User: The target is a bacterial N-acetylmuramoyl-L-alanine amidase.

Target sequence: MFVSLHCNHSDNPEASGIEVYSSKKQGEYSKESVFIGYQIEKVFCETIGYQSRGVKFANFQVLRETVEYCTSILLELGFLSNWDEGSYILDNNNIERIALSILISIKKSIKL

Starting minibinder: DNKELESKVLEGPSGIIFHVQAYTKKEFKEYKLQQKLQVKLVNMLDKGKEVTMEDAKKAKKKLQ

Backbone model:
Amino acid sequence: MFVSLHCNHSDNPEASGIEVYSSKKQGEYSKESVFIGYQIEKVFCETIGYQSRGVKFANFQVLRETVEYCTSILLELGFLSNWDEGSYILDNNNIERIALSILISIKKSIKL
Amino acid sequence: DNKELESKVLEGPSGIIFHVQAYTKKEFKEYKLQQKLQVKLVNMLDKGKEVTMEDAKKAKKKLQ
Repeated sequence: MFVSLHCNHSDNPEASGIEVYSSKKQGEYSKESVFIGYQIEKVFCETIGYQSRGVKFANFQVLRETVEYCTSILLELGFLSNWDEGSYILDNNNIERIALSILISIKKSIKL
Repeated sequence: DNKELESKVLEGPSGIIFHVQAYTKKEFKEYKLQQKLQVKLVNMLDKGKEVTMEDAKKAKKKLQ
């Protein structure tokens, strides 16, 4: 499983929430990537209170290059352009809570 | 994406791979720490440990 960590940005400062990208390039792992994406968003809503923005498709290089080998997702962990979310994302005191939310999502998604 | 900072991948157990991209050095520093922390926590989980907030805090301190 390939997981890319990223933060969103919008010209609209009110844009908020978590979104997960799967590759636009379809392959064996595309359905699993979408399923895992929705599970992650559910976990982040339950643990941190992020709004779910759904699973989206993009032609990101890191996803295009990995989707044929494994489940491949890119996490947009909120919006830097949103003052509340940007303040949360950049605060070192929140890093372990974000880390556990990701770990819970991974545990639910794969047999560890 | 063209101007973004990008990490090397880090591989955890069971073929789990973590990667980071960020717009700013401050964001990149936090997310590289997140990347390293994820590898440590997944290793604990792979060994059958229940991973707690205290485990995550201890692992974070060790990485800083």

Reply: Every structure and every verdict on binding here comes from computation, not from experiment.

User: The first variant pairs E27D with L37F. In the binder's first helix, Glu27 rests against the target's Cys7 and Leu80, and Leu37 against its Ala99. What happens?

Reply: Computed binding goes down sharply, and the binder sits differently. Asp27 has no lasting contact, while Phe37 meets the target's Cys7, Leu77, Ile89, Ile95 and Ile98. The larger ring may favor another placement, but the two substitutions' effects can't be separated.

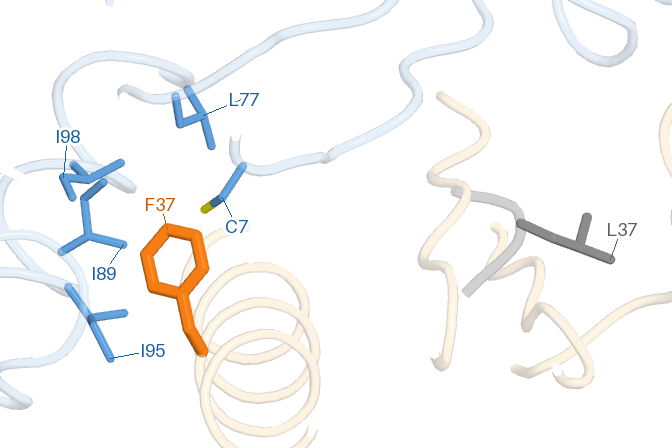
L37F near the target's Cys7, Leu77, Ile89, Ile95 and Ile98, with the old side chain gray, the new one orange and target residues blue. The close-ups each come from a single predicted structure, whose polar contacts are dashed; the text follows the consensus of the predictions, so the two can differ.

User: What about I17P? Ile17, in the binder's second strand, makes backbone hydrogen bonds with the target's Met1 and Val3 and touches its Phe2.

Reply: It ranks far lower, and no reliable binding arrangement emerges. Proline lacks a backbone amide hydrogen and fits poorly within strands, so it probably disrupts the pairing between the chains.

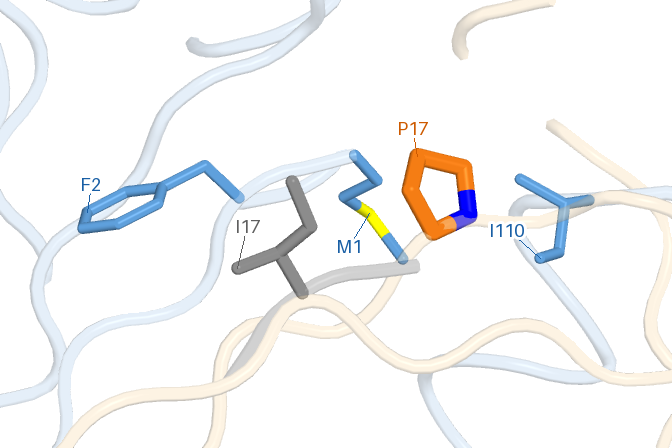
I17P beside the target's Met1, Phe2 and Ile110.

User: And D46S? Asp46, in the first helix, only grazes the target's Leu112.

Reply: Predicted binding is greatly reduced. Ser46 makes no stable contact, and the binder shifts, losing hydrogen bonds to the target's Met1, Leu5 and His6. The slight contact at position 46 doesn't explain so large an effect.

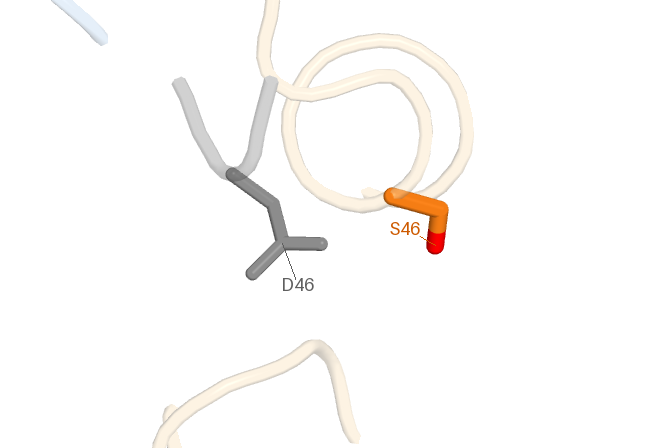
D46S, with no target residue close enough to draw.

User: Next come Y23L, V51W, K57Y and K60Q. Loop residues Tyr23 and Val51 touch the target's His6 and Leu103, respectively. In the second helix, Lys57 lies against the target's Glu96, while Lys60 forms a salt bridge with it, touches Ile95 and hydrogen-bonds to the Asn92 backbone.

Reply: The set is predicted to be very harmful, leaving the binder's position uncertain. Removing both positive charges beside that glutamate could be costly, as could fitting tryptophan into a valine's space, but neither is tested alone.

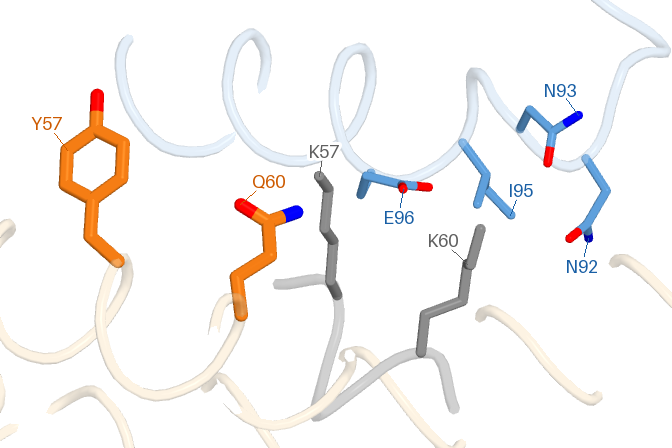
K60Q and K57Y near the target's Asn92, Asn93, Ile95 and Glu96.

User: How about G15Y, E30Q, Y31M and L41F? Gly15 pairs its backbone with the target's Met1. Along the first helix, Glu30 hydrogen-bonds to the target's Asn92, Tyr31 covers its Leu5, His6, Cys7, Leu77 and Ile89, and Leu41 meets its Ala99 and Leu103.

Reply: This variant ranks much lower and has no dependable placement. The added rings at 15 and 41 might crowd the interface, though any of the substitutions could be responsible.

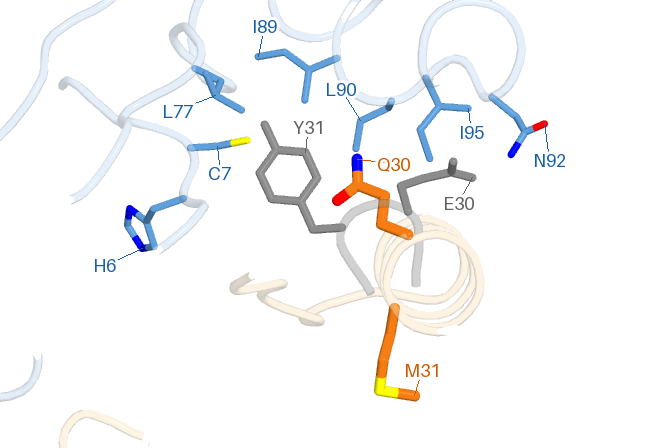
E30Q and Y31M near the target's His6, Cys7, Leu77, Ile89, Leu90 and Asn92.

User: Suppose we combine G15A, Y23L, L37A and L45A. Gly15, Tyr23 and Leu37 contact the target's Met1, His6 and Ala99, respectively, and Leu45 in the first helix touches its Leu103, Lys107 and Leu112.

Reply: Computed binding goes down steeply, without a convincing model of the complex. Trimming leucines to alanine plausibly removes hydrophobic cover from the target's helix, although the other substitutions may contribute.

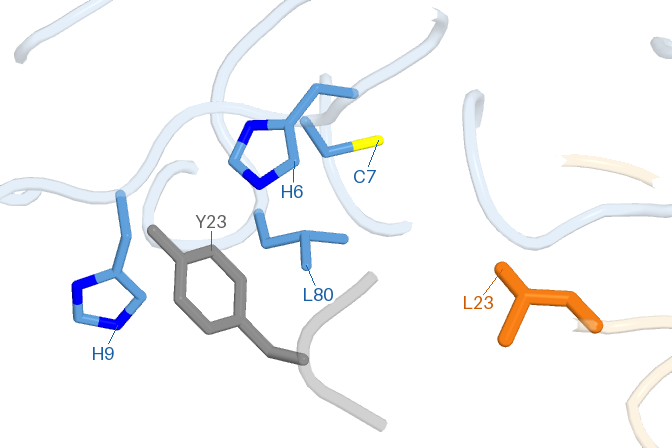
Y23L beside the target's His6, Cys7, His9 and Leu80.

User: What does Q34L do? Gln34, in the first helix, lies against the target's Leu5, Ala99 and Ile102 and hydrogen-bonds to the backbone of its Ile95 and Ala99.

Reply: Predicted binding is improved, and this variant becomes the reference. Leu34 gives up the hydrogen bonds but nestles among the target's Leu5, Ile95, Ile98, Ala99 and Ile102. The binder's Leu37 also reaches the target's Ile95, as Leu33 and Lys60 let go of it. This nonpolar pocket probably suits leucine better than an amide, which must shed water to be buried.

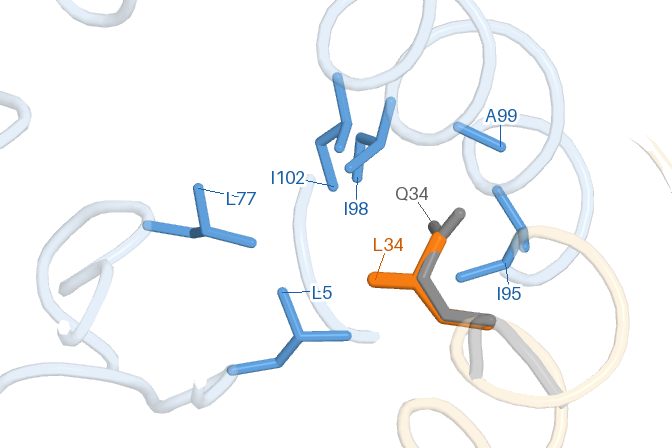
Q34L among the target's Leu5, Leu77, Ile95, Ile98, Ala99 and Ile102.

User: On that reference, what about D1E with I17P? Asp1, at the binder's tip, has no regular partner, and Ile17 still pairs with the target's Met1 and Val3.

Reply: The variant ranks far lower, and its placement is unresolved. Proline is the likelier cause, given its earlier effect alone.

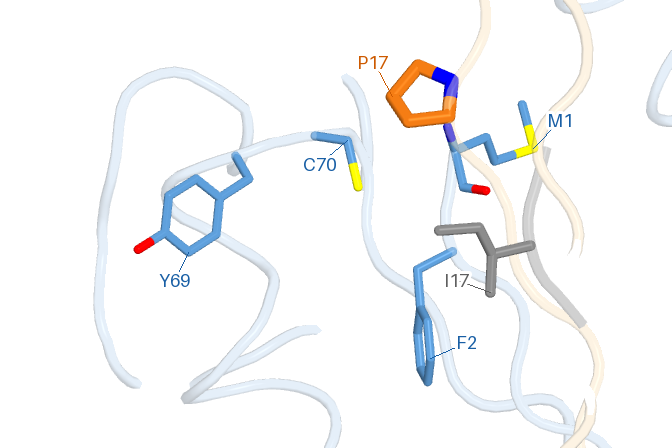
I17P near the target's Met1, Phe2, Tyr69 and Cys70.

User: And I17P by itself in the Leu34 design, where Ile17 has the same strand contacts?

Reply: Predicted binding is again much reduced. The binder moves, putting Pro17 against the target's Phe60, while the binder's Phe18 and His19 lose their packing on the target's Val3 and Phe2. The disturbance appears to spread along the strand.

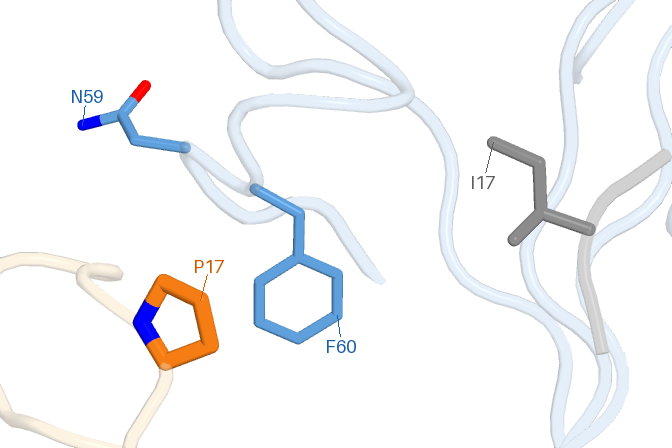
I17P beside the target's Asn59 and Phe60.

User: Now take Q21R, K26E, D46S and E50D. Gln21, in the second strand, pairs its backbone with the target's Leu5 and touches its His6. Lys26, in the first helix, leans on the target's Leu90. Asp46 and loop residue Glu50 have no consistent partners here.

Reply: Together they rank higher, and all carry forward into the new reference. Arg21 and Glu26 keep their predecessors' contacts, Ser46 brushes the target's Leu112, and Asp50 stays free. The binder's Tyr23 gains a contact with the target's His9. Such small differences don't clearly explain the gain or single out a substitution. D46S, damaging alone in the starting design, is tolerated in this setting.

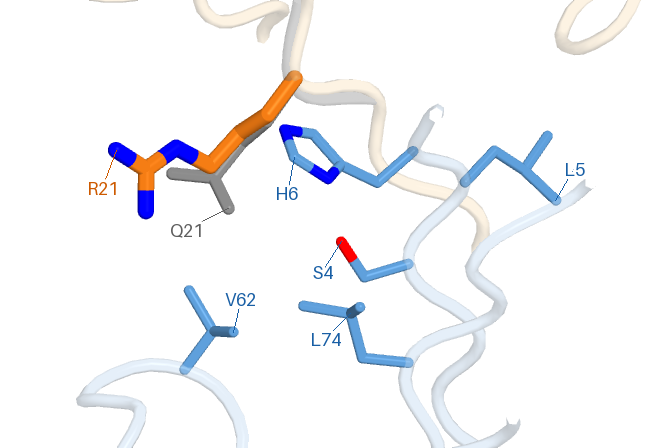
Q21R near the target's Ser4, Leu5, His6, Val62 and Leu74.

User: What about F18Y, L34M, L45K and K60H? Phe18, in the second strand, touches the target's Val3 and Ile106. Leu34 fills its pocket, Leu45 meets the target's Leu103 and Lys107, and Lys60 bonds with its Asn92 and Glu96.

Reply: Computed binding goes down a long way, and no trustworthy arrangement is found. Tyrosine brings a hydroxyl to a nonpolar patch, lysine puts positive charge near the target's Lys107, and mostly neutral histidine is a poor salt-bridge partner. Each is a possible cause, as is the more flexible methionine.

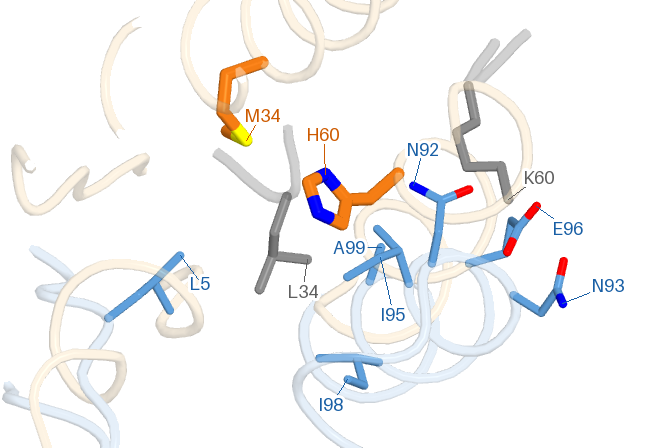
L34M and K60H near the target's Leu5, Asn92, Ile95, Glu96, Ile98 and Ala99.

User: How do E30R and Y31L fare? Glu30 touches the target's Leu90 and hydrogen-bonds to its Asn92, while Tyr31 spans its Leu5, His6, Cys7, Leu77 and Ile89.

Reply: The pair is predicted to be helpful, so it joins the reference. Arg30 hydrogen-bonds to the backbone of the target's Leu90 and lies along its Leu90, Asn92 and Ile95. Leu31 keeps only the target's His6 and Cys7, and the binder's Glu27 regains contact with the target's Leu80. Arginine's reach may help, or the smaller leucine may let the helix settle; the credit can't be divided.

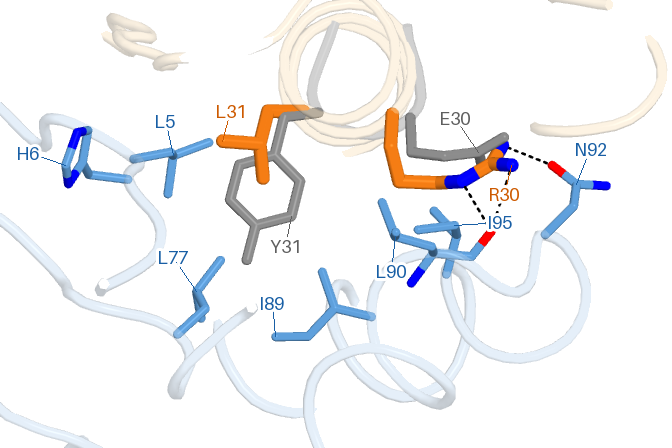
Y31L and E30R near the target's Leu5, His6, Leu77, Ile89, Leu90, Asn92 and Ile95.

User: What does I17P do in this reference, where Ile17 remains paired with the target's Met1 and Val3?

Reply: It ranks far lower. Pro17 holds no lasting contact, and the binder slides, pulling Phe18 off the target's Val3 and Ile106. New hydrogen bonds from the binder's Tyr23 to the target's His6 and Cys7 apparently can't replace the strand pairing.

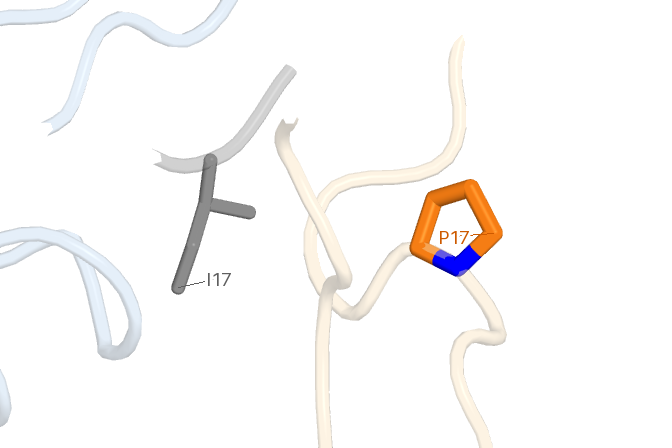
I17P, with no target residue near enough to show.

User: And G12T together with I17P? Gly12, in the binder's first strand, has no steady partner on the target, and Ile17 is paired as before.

Reply: This is predicted to be very harmful. Neither new residue keeps a contact, and the displaced binder again loses the packing of Phe18. The resemblance to I17P alone points to proline and says little about threonine.

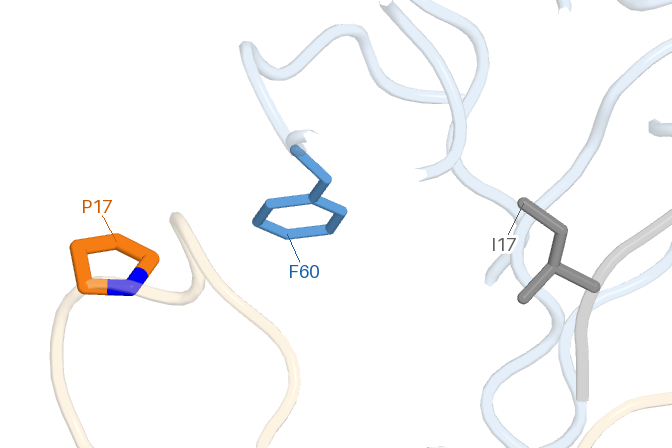
I17P near the target's Phe60.

User: What about E27Q and K60P? Glu27 hydrogen-bonds to the backbone of the target's Cys7 and touches its Cys7 and Leu80. Lys60 hydrogen-bonds to the target's Asn92 backbone and forms the salt bridge with its Glu96.

Reply: Predicted binding is greatly reduced. Gln27 retains only the target's Leu80. Pro60 touches the target's Asn93 and its backbone hydrogen-bonds to Arg97, but the salt bridge is gone. Proline may also distort the second helix, though the lost hydrogen bond at 27 could matter too.

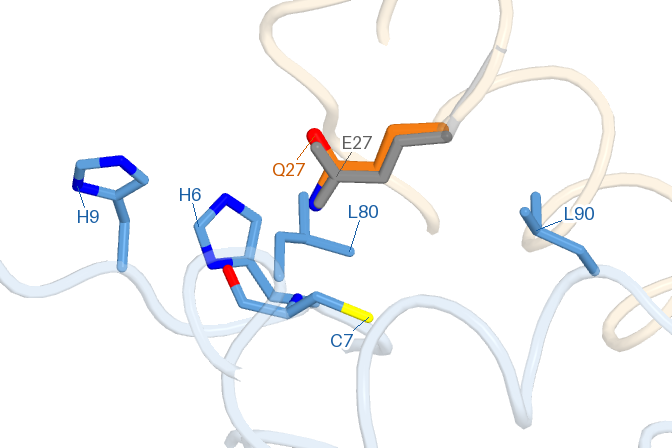
E27Q beside the target's His6, Cys7, His9, Leu80 and Leu90.

User: And D1E alone? Asp1 still makes no regular contact with the target.

Reply: Predicted binding is essentially unchanged, and the reference stays as it is. Glu1 doesn't engage the target either, so a slightly longer acid at this tip seems to matter little.

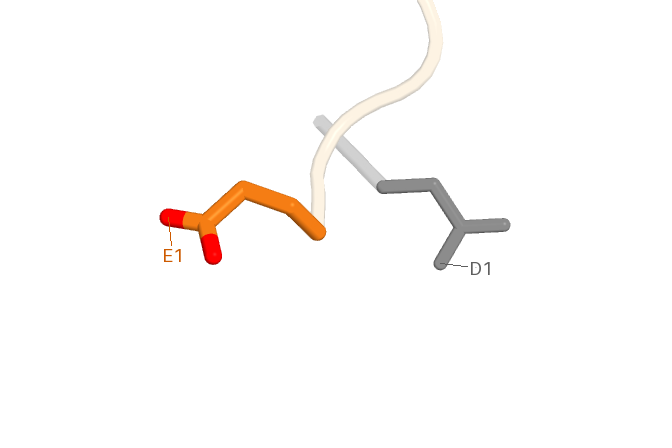
D1E, with no target residue within drawing range.

User: Which design is best overall, and what does this target want?

Reply: The best carries Q21R, K26E, E30R, Y31L, Q34L, D46S and E50D. It ranks far higher than the start, with a confidently predicted interface.

Final sequence: DNKELESKVLEGPSGIIFHVRAYTKEEFKRLKLLQKLQVKLVNMLSKGKDVTMEDAKKAKKKLQ

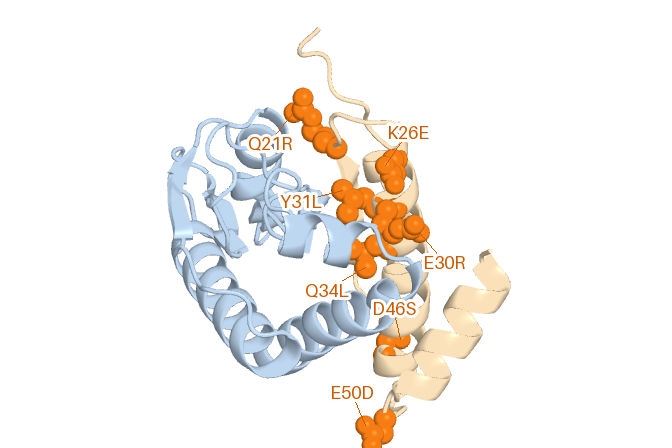
The whole final complex, with the target pale blue, the binder pale orange and side chains that differ from the start as orange spheres.

The predictions favor a binder strand whose positions 17, 19 and 21 pair with the backbone of the target's Met1, Val3 and Leu5, with nonpolar Ile16, Phe18 and Val20 packing alongside. They also favor hydrophobic side chains facing the target's helix from Ile95 to Leu103. Leucine at binder position 34 is the one gain isolated by a single substitution, and Leu37, Leu41, Val42 and Leu45 extend that surface.

Around the edges, the favored design uses polar side chains: Glu27 reaches the target's Cys7 backbone, Arg30 (favored together with Leu31) its Leu90 backbone, and Lys60 its Glu96.

The predictions argue most clearly against proline at binder position 17. With less certainty, since these substitutions come only in groups, they disfavor shrinking, enlarging or charging the leucines at 37, 41 and 45, and giving up the positive charge at 60.